# Nanobody mutations against ribosomal protein uL22

The target is bacterial large ribosomal subunit protein uL22: MEFTAKQNNIRVSPQKLRLLVDLVRGKNVQKAIDEMHFSTKKLSKTVEKLLKSAVNNASQSRGVNLDNLYVKRAFVGKGPTMKRFMTRARGGASNILKRSSHITVILDEKQ

The starting nanobody, numbered sequentially along its chain, is: DVQLQASGGGSVQAGGSLRLSCVASQNIDDFLWEGWYRQVPGSQRERVALIGKDNPTYAGSVEGRFTISRDNAKNSIYLQMNNLKPEDSAVYYCRAFESRIYWGQGTQVTVSS

Modelled complex:
């Protein structure tokens, strides 16, 4: 049985967030949370919170051995990109892109 | 740092009951899950019972006889052990997980036939 948690519209590029997500994929969820907890990176708190949310979803199901939960899938999707236009003093314009990301984690019980 | 104090062990005849207690040094609402494990000398610790937010799970050998519960007001996790058997004799440890694993010091349970 799979247990999913998602967070949308994280104001960081997908490439940067994928670096952290790759560290947790495939690991026992307790180890993954521990590693994110001790990381000094700001984004690690976001990943830790999401992992804990997926565990809370699993803890509500009957018969799930929480000790055996592992990160089956973890991936980052591209979120909305906002365009900002700024007018320069000489009448020029420039484009500013504000990227965002979606993160999904899927837990499963190892048998 | 989280401290867990386990108590309630003792000696009892087969068919008897014991209630183990584990008192936490912080609010147990902070834990993702808690549990009881047991160990016989020369063997690895084995899971006896886990409790998440809503549902407990049990090892097959104790299901129907043991009940794990929590009392948030007392920051305590309990293991009610009924119909005890000699094979239930072990040191029982409570465990909690929040961002890392915390263990209690254990309490001895001895079941005589």
């Amino acid at each position: 049985m799979e247990f999913t948690a998602k967070q949308n519209n994280i104001r960081v590029s997908p490439q940067k967030l994928r670096l952290l997500v790759d560290l947790v994929r495939g690991k026992n969820v307790q180890k993954a949370i521990d590693e994110m907890h001790f990381s000094t990176k700001k984004l690690s708190k976001t990943v830790e919170k999401l992992l804990k949310s997926a565990v809370n979803n699993a803890s509500q199901s009957r018969g799930v051995n929480l000790d055996n939960l592992y990160v089956k899938r973890a991936f980052v999707g591209k979120g909305p990109t906002m365009k900002r236009f700024m007018t320069r003093a000489r009448g020029g314009a420039s484009n500013i892109l504000k990227r965002s990301s979606h993160i999904t984690v899927i837990l499963d019980e190892k048998q | 740092d989280v401290q867990l104090q386990a108590s309630g062990g003792g000696s009892v005849q087969a068919g008897g009951s014991l209630r183990l207690s584990c008192v936490a040094s912080q609010n147990i609402d902070d834990f993702l899950w808690e549990g009881w494990y047991r160990q016989v000398p020369g063997s690895q610790r084995e899971r006896v019972a886990l409790i998440g937010k809503d549902n407990p799970t049990y090892a097959g050998s104790v299901e129907g006889r043991f009940t794990i519960s929590r009392d948030n007001a007392k920051n305590s996790i309990y293991l009610q052990m009924n119909n005890l058997k000699p094979e239930d004799s072990a040191v029982y440890y409570c465990r909690a997980f929040e961002s890392r694993i915390y263990w209690g010091q254990g309490t001895q349970v001895t079941v005589s036939s």

All structures here are computer models, and the effects on binding are predicted from them rather than measured.

## CDR2 and the end of the target helix

The first variant, G52S/D54Y, is predicted to stabilize the complex. The binder's D54 only grazes target S59, whereas tyrosine lies against N56, S59 and Q60 and hydrogen-bonds to N56. Binder N55 also gains a hydrogen bond to the target's S59 backbone. S52, like the glycine before it, hardly reaches target S59 and L66. The ring covering the helix surface is the likelier source of the gain, though the mutations are not tested separately. Both are carried forward in the parent sequence.

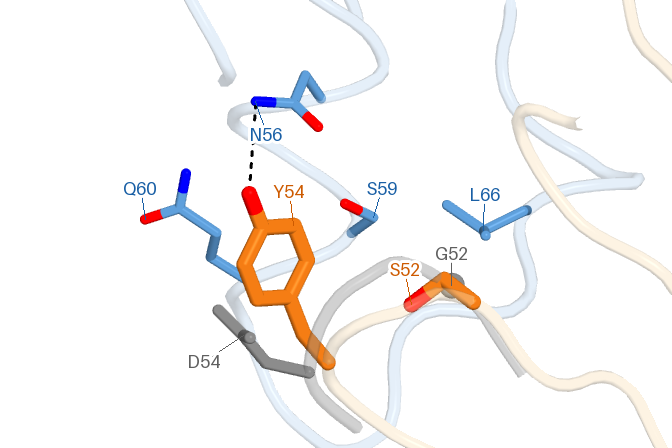
G52S/D54Y beside target N56, S59, Q60 and L66, with old side chains gray, new ones orange and target residues blue. Throughout, dashed lines are the polar contacts of just the one model drawn; the text counts only contacts that most of the models share.

N55S/E98Y ranks far lower than the parent sequence, which is kept. Binder N55 hydrogen-bonds to the backbone of target S59 and Q60 and rests against R62; the shorter serine only brushes this turn. In CDR3, tyrosine gives up E98's salt bridge to target K52 and makes little contact in return. Binder Y54 also loses its bond to target N56. Either mutation could be responsible.

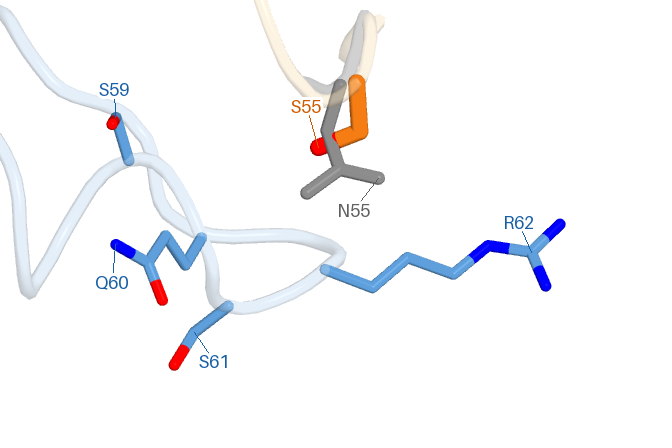
N55S near target S59, Q60, S61 and R62.

## CDR3 and the polar patch around H37

S52L/S99A is predicted to destabilize the complex greatly, and the model cannot place the binder reliably. In the parent, binder S52 has little contact, but S99 in CDR3 hydrogen-bonds to target H37, E48 and K52. Alanine lacks the hydroxyl that can serve such partners, a plausible cost, although the bulkier leucine may contribute.

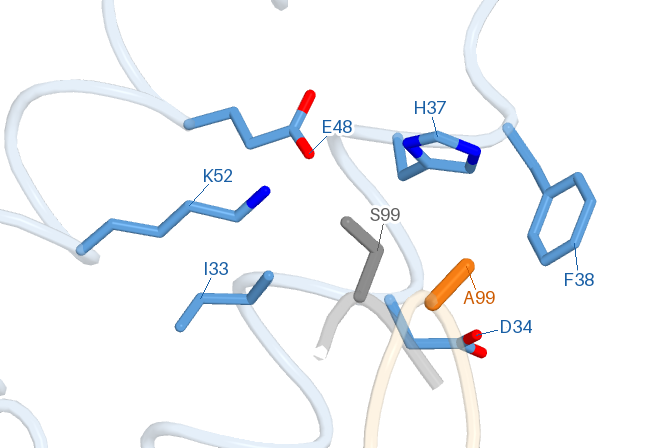
S99A among target H37, E48 and K52.

The variant L50Y/S99T also falls far below the parent, with no dependable binding geometry. Threonine retains a hydroxyl but adds a methyl group that may crowd the polar patch. Tyrosine, meanwhile, enlarges the binder's L50, which sits against target L66 and D67. The two possible costs cannot be separated.

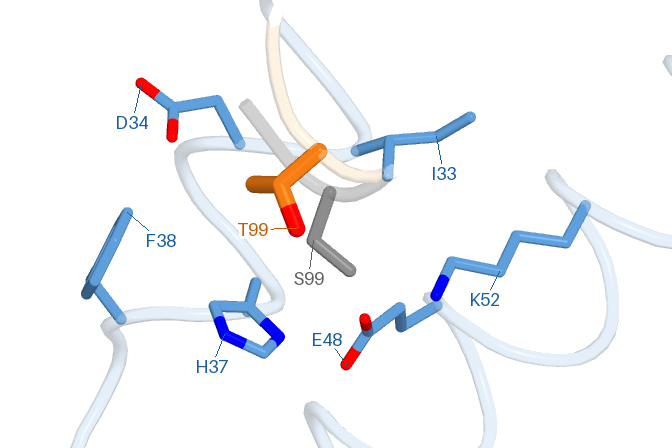
S99T beside target H37, F38, E48 and K52.

## The two flanks, N56 to Q60 and Q30 to D67

Y54H/R95H ranks lower. Neither histidine holds a steady contact, so the binder loses both Y54's cover of the helix and R95's hydrogen bond to target Q30 and salt bridge to D67. Histidine is shorter than arginine and mostly neutral, making it a poor substitute beside a carboxylate. Framework R47 picks up a salt bridge to D67, but binder W33 loses its hydrogen bond there.

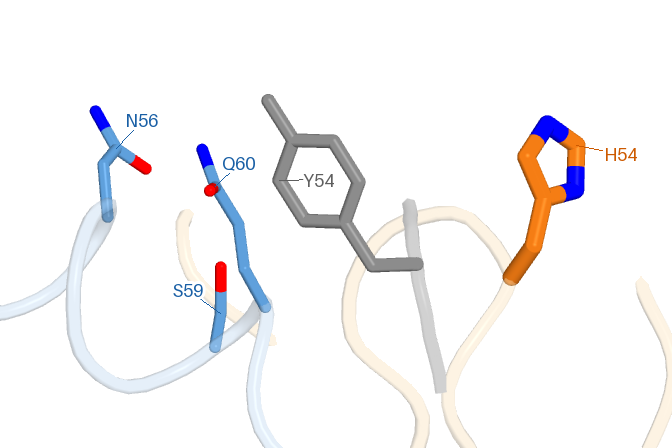
Y54H facing target N56, S59 and Q60.

With S52N/Y54F/F97Y/I101T, the prediction is a strongly destabilized complex. Binder N52 gains hydrogen bonds to the backbone of target S59 and S61, while F54, lacking a hydroxyl, keeps only the contact with Q60. Y97 still meets target Q30 but trades I33 for L66, and position 101 stays marginal. Binder W33 shifts from Q30 and D67 toward target A58, S59 and V64, suggesting that the new bonds come with a less favorable seating overall.

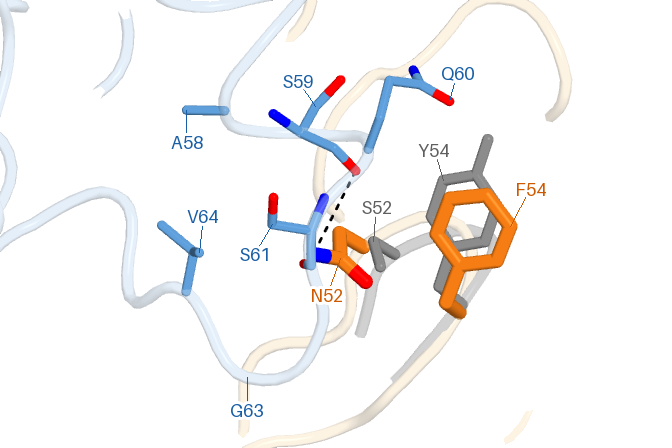
S52N/Y54F near target S59, Q60 and S61, with the old binder overlaid on the new pose.

Y54E/N55T/R95L/R100A lands far lower in the ranking, and its placement is uncertain. It replaces the binder's ring on the helix, its amide at the Q60 turn, its positive charge beside target D67 and the long side chain resting on target F38. Any of these losses could matter.

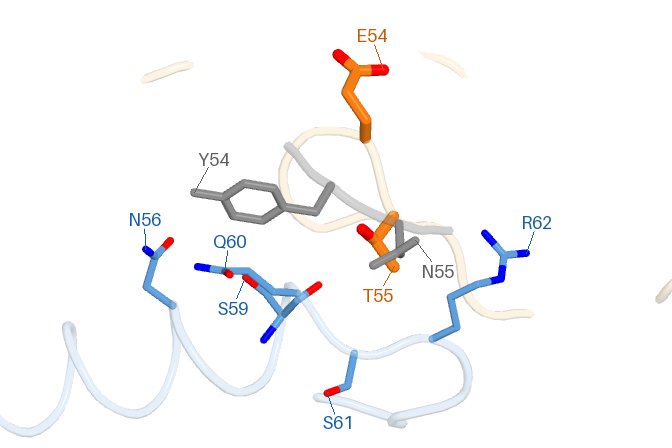
Y54E/N55T near target N56, S59, Q60 and R62, with the variant overlaid on the parent's pose.

## The surface around V55, L66 and D67

W33E/E98Q is predicted to destabilize the complex severely, leaving no trustworthy pose. The binder's W33 in CDR1 lies against target Q30, V55 and L66 and hydrogen-bonds to D67. Glutamate would strip away that aromatic surface and bring a negative charge near D67. Glutamine at 98 also removes the charge paired with target K52.

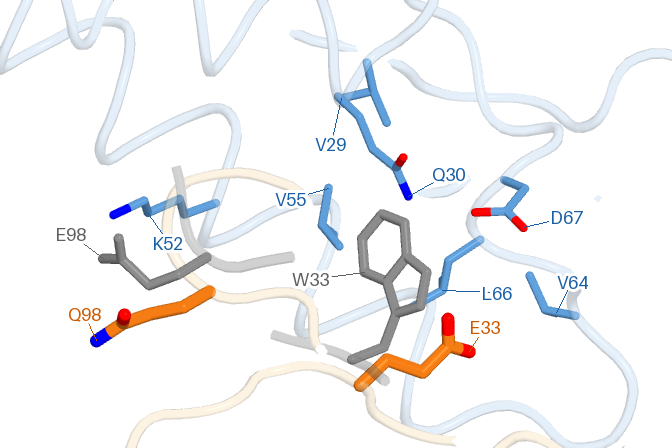
W33E/E98Q with target Q30, K52, V55, L66 and D67.

For S52Y/T57M, the rank is much lower and the binder finds no convincing position. Binder S52 sits near target S59 and L66, and T57 rests on G63. Both replacements are larger and may not fit, but the parent's light contacts do not explain a drop this large.

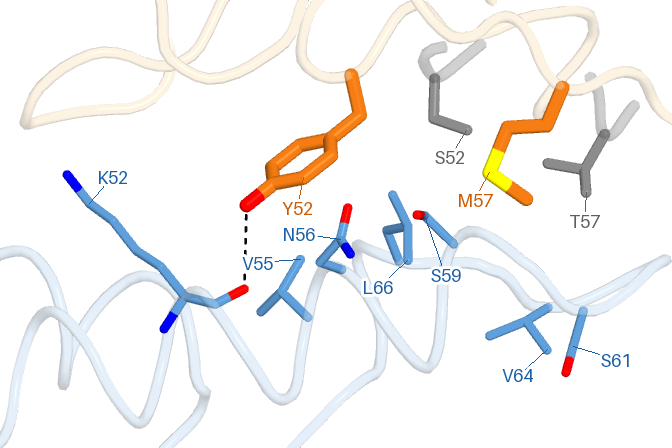
S52Y/T57M near target S59, S61, V64 and L66.

## CDR3 between Q30 and K52

L50H/R95K/F97K/S99G ranks far lower, without a settled arrangement. The binder gives up nonpolar packing by L50 on target L66 and by F97 on Q30 and I33, along with the S99 hydroxyl. Lysine at 95 preserves the charge but lacks arginine's broad hydrogen-bonding group, which may help span target Q30 and D67.

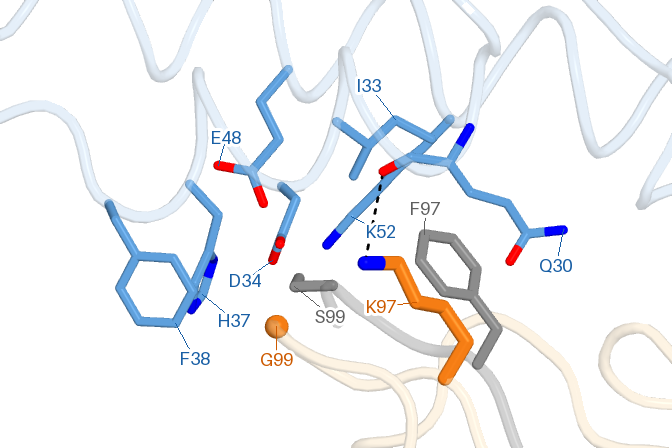
F97K/S99G beside target Q30, I33, H37, E48 and K52.

A large predicted destabilization follows L50I/S99R, again with the pose unresolved. Isoleucine stays hydrophobic beside target L66, though it branches closer to the backbone. Arginine could in principle pair with target E48, but it is far longer than serine and would bring positive charge near K52.

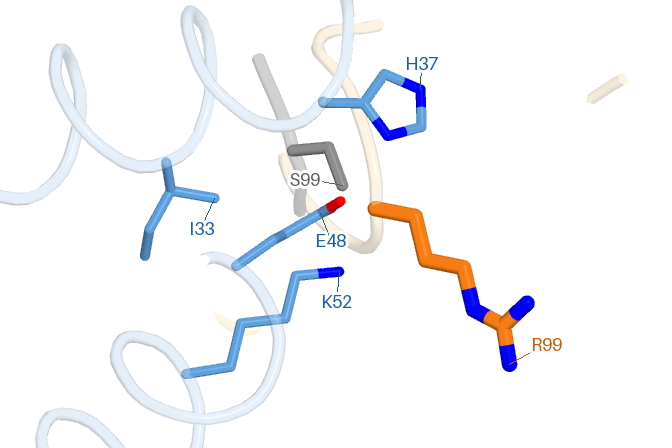
S99R near target I33, H37, E48 and K52.

## CDR2 along the S59 turn

S52L/Y54G/P56A/I101T drops far beneath the parent sequence. Binder L52 does pack against target S59 and L66, so leucine can be accommodated here. Glycine at 54, however, leaves the helix uncovered, and the hydrogen bonds from binder W33 to D67 and from N55 to the Q60 backbone disappear. Positions 56 and 101 still make little or no contact. Replacing proline and introducing glycine may loosen the loop.

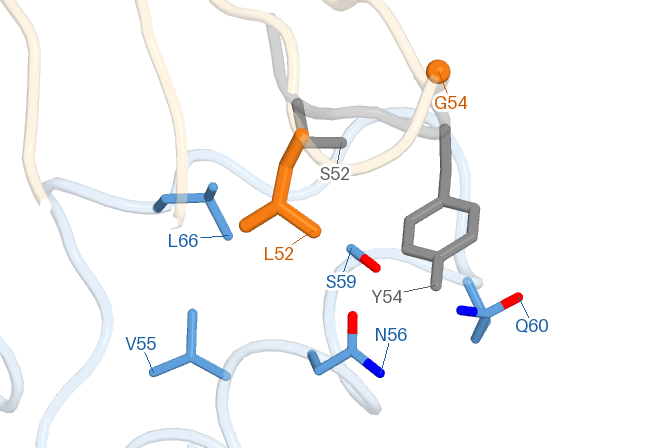
S52L/Y54G against target N56, S59, Q60 and L66.

## Residues facing Q30, K52 and D67

W33D/Y54H/F97N/E98Y is predicted to be strongly destabilizing, and no clear docking emerges. The binder's aromatics on target V55 and L66, on Q60 and on I33 all become smaller and more polar, and D33 would put a like charge near D67. These changes obscure whatever Y98 does in place of the salt bridge to K52.

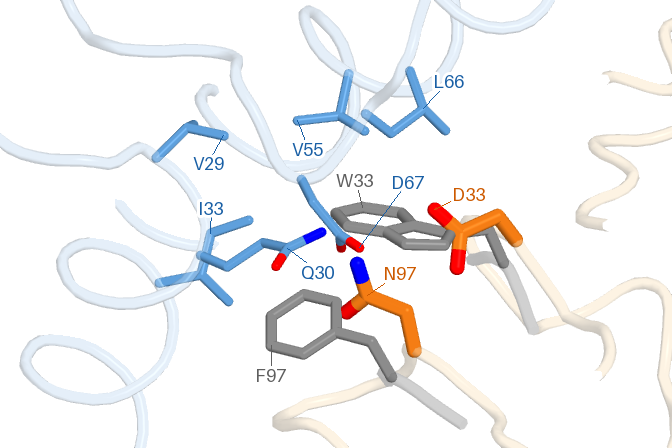
W33D/F97N near target Q30, I33, V55, L66 and D67.

L32E/L50K/S52R/T57Y ranks much lower and cannot be positioned with any certainty. Binder L32 normally leans on target K52 and V55, and L50 on L66 and D67. Although the new charges could complement K52 and D67, they would also face nonpolar side chains, where shedding water is costly. Positions 52 and 57 add bulk as well.

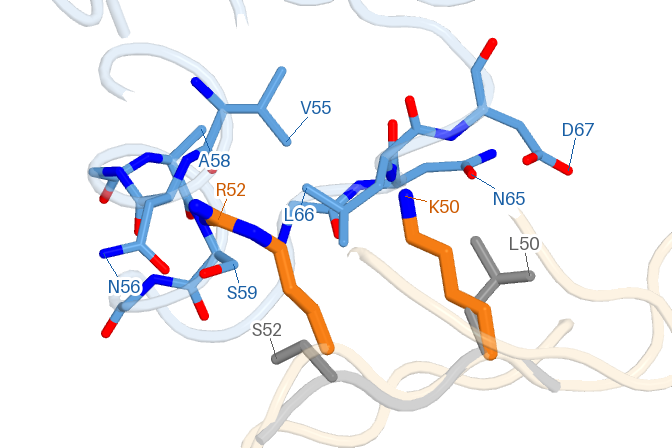
L50K/S52R near target S59, V64, L66 and D67, with the variant overlaid on the parent's pose.

E98R/I101V is predicted to destabilize the complex. Arginine replaces the binder's salt bridge to target K52 with a like charge and only skims that lysine, so repulsion is a reasonable inference. V101 remains as distant a partner of target Q30 as isoleucine is. Over in CDR2, Y54 loses its bond to N56 and its packing on S59 and Q60.

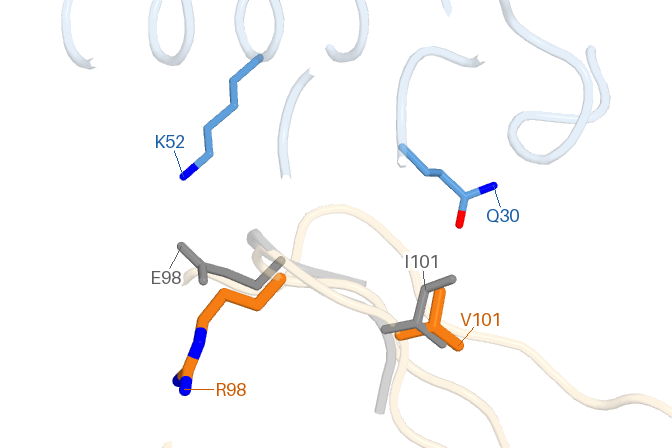
E98R/I101V beside target K52 and Q30.

W33D/Y54S/R95N/S99K ranks far lower, with no reliable model of the complex. Target D67 loses both the tryptophan donor and the arginine charge, and gains an acidic neighbor. The binder also sheds its ring at 54 and puts a long cation at 99, near target K52.

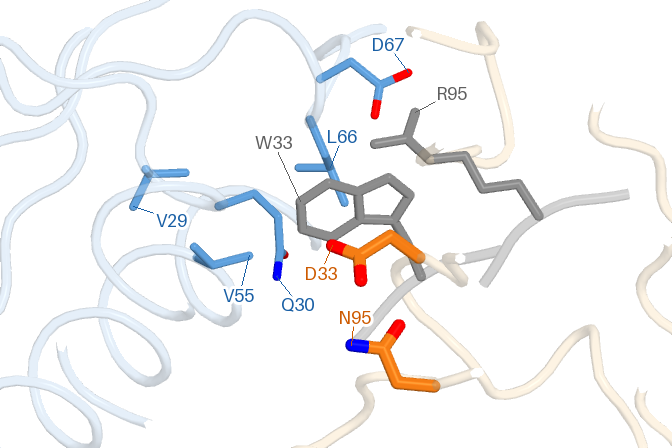
W33D/R95N around target Q30, V55, L66 and D67.

The prediction for L50Y/Y54T/T57V/S99L is a heavily destabilized complex of uncertain geometry. Binder L99 has no side-chain hydrogen bonds to offer target H37, E48 or K52, and T54 has less surface than tyrosine for the helix. Y50 adds bulk beside target L66, while V57 roughly preserves threonine's shape near G63.

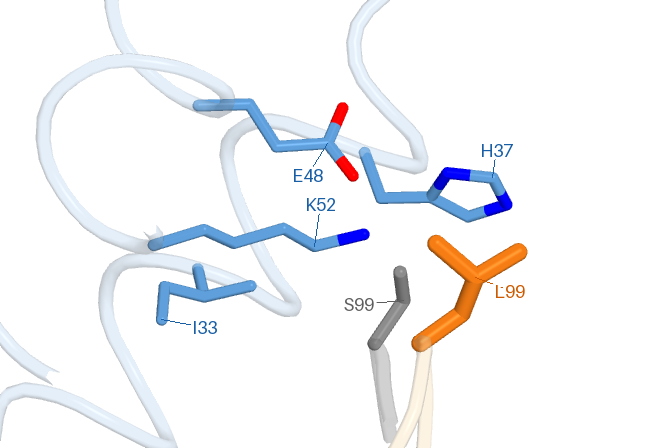
S99L facing target I33, H37, E48 and K52.

W33Y/E34M/E98Y/I101T ranks higher and becomes the parent sequence. Binder Y33 gives up tryptophan's contact with target V55 but stays on L66 and hydrogen-bonds to both Q30 and D67. Y98 packs against target K52 in place of the salt bridge; lysine's long, positively tipped chain is a natural partner for a ring. Position 34 has no steady target contact before or after, and T101 only grazes Q30. Binder S52 gains a bond to the S59 backbone, while Y54 loses its bond to N56.

No single mutation can take the credit. Still, neither the K52 salt bridge nor the N56 bond appears essential, which points toward N55S as the main cost in N55S/E98Y.

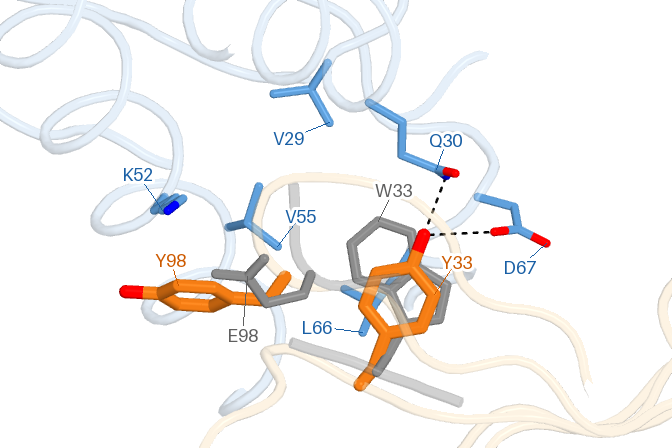
W33Y/E98Y with target Q30, K52, V55, L66 and D67.

## The whole interface

The best design carries W33Y/E34M/G52S/D54Y/E98Y/I101T, ranks far higher than the start and has a confidently modelled interface.

Its sequence is: DVQLQASGGGSVQAGGSLRLSCVASQNIDDFLYMGWYRQVPGSQRERVALISKYNPTYAGSVEGRFTISRDNAKNSIYLQMNNLKPEDSAVYYCRAFYSRTYWGQGTQVTVSS

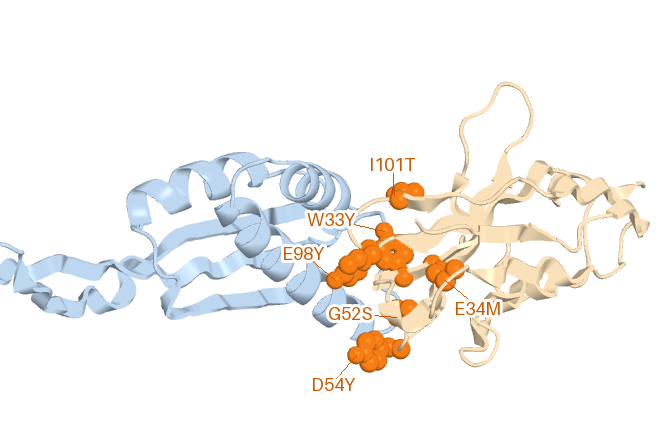
The final complex, with the target pale blue, the binder pale orange and side chains that differ from the start as orange spheres.

The predictions favor a binder that surrounds target D67 with hydrogen-bond donors and a positive charge. Y33, framework Y37 and R95 do this, with Y33 and R95 also reaching Q30. Nonpolar side chains cover the neighboring surface: binder L32 on target V55, L50 on L66 and F97 on I33.

In CDR2, the models favor tyrosine at 54 over target S59 and Q60, serine at 52 and asparagine at 55 to bond with the backbone there, and threonine at 57 against G63 and V64. In CDR3, they favor a small hydroxyl at 99 among target H37, E48 and K52, and either glutamate or tyrosine at 98 beside K52, while R100 rests on F38.

Because mutations always arrive in groups, each preference is an inference. The predictions argue against acids at binder position 33, a positive charge at 98, charges in place of the leucines, extra bulk at 52, and replacing Y54, N55, R95 or S99.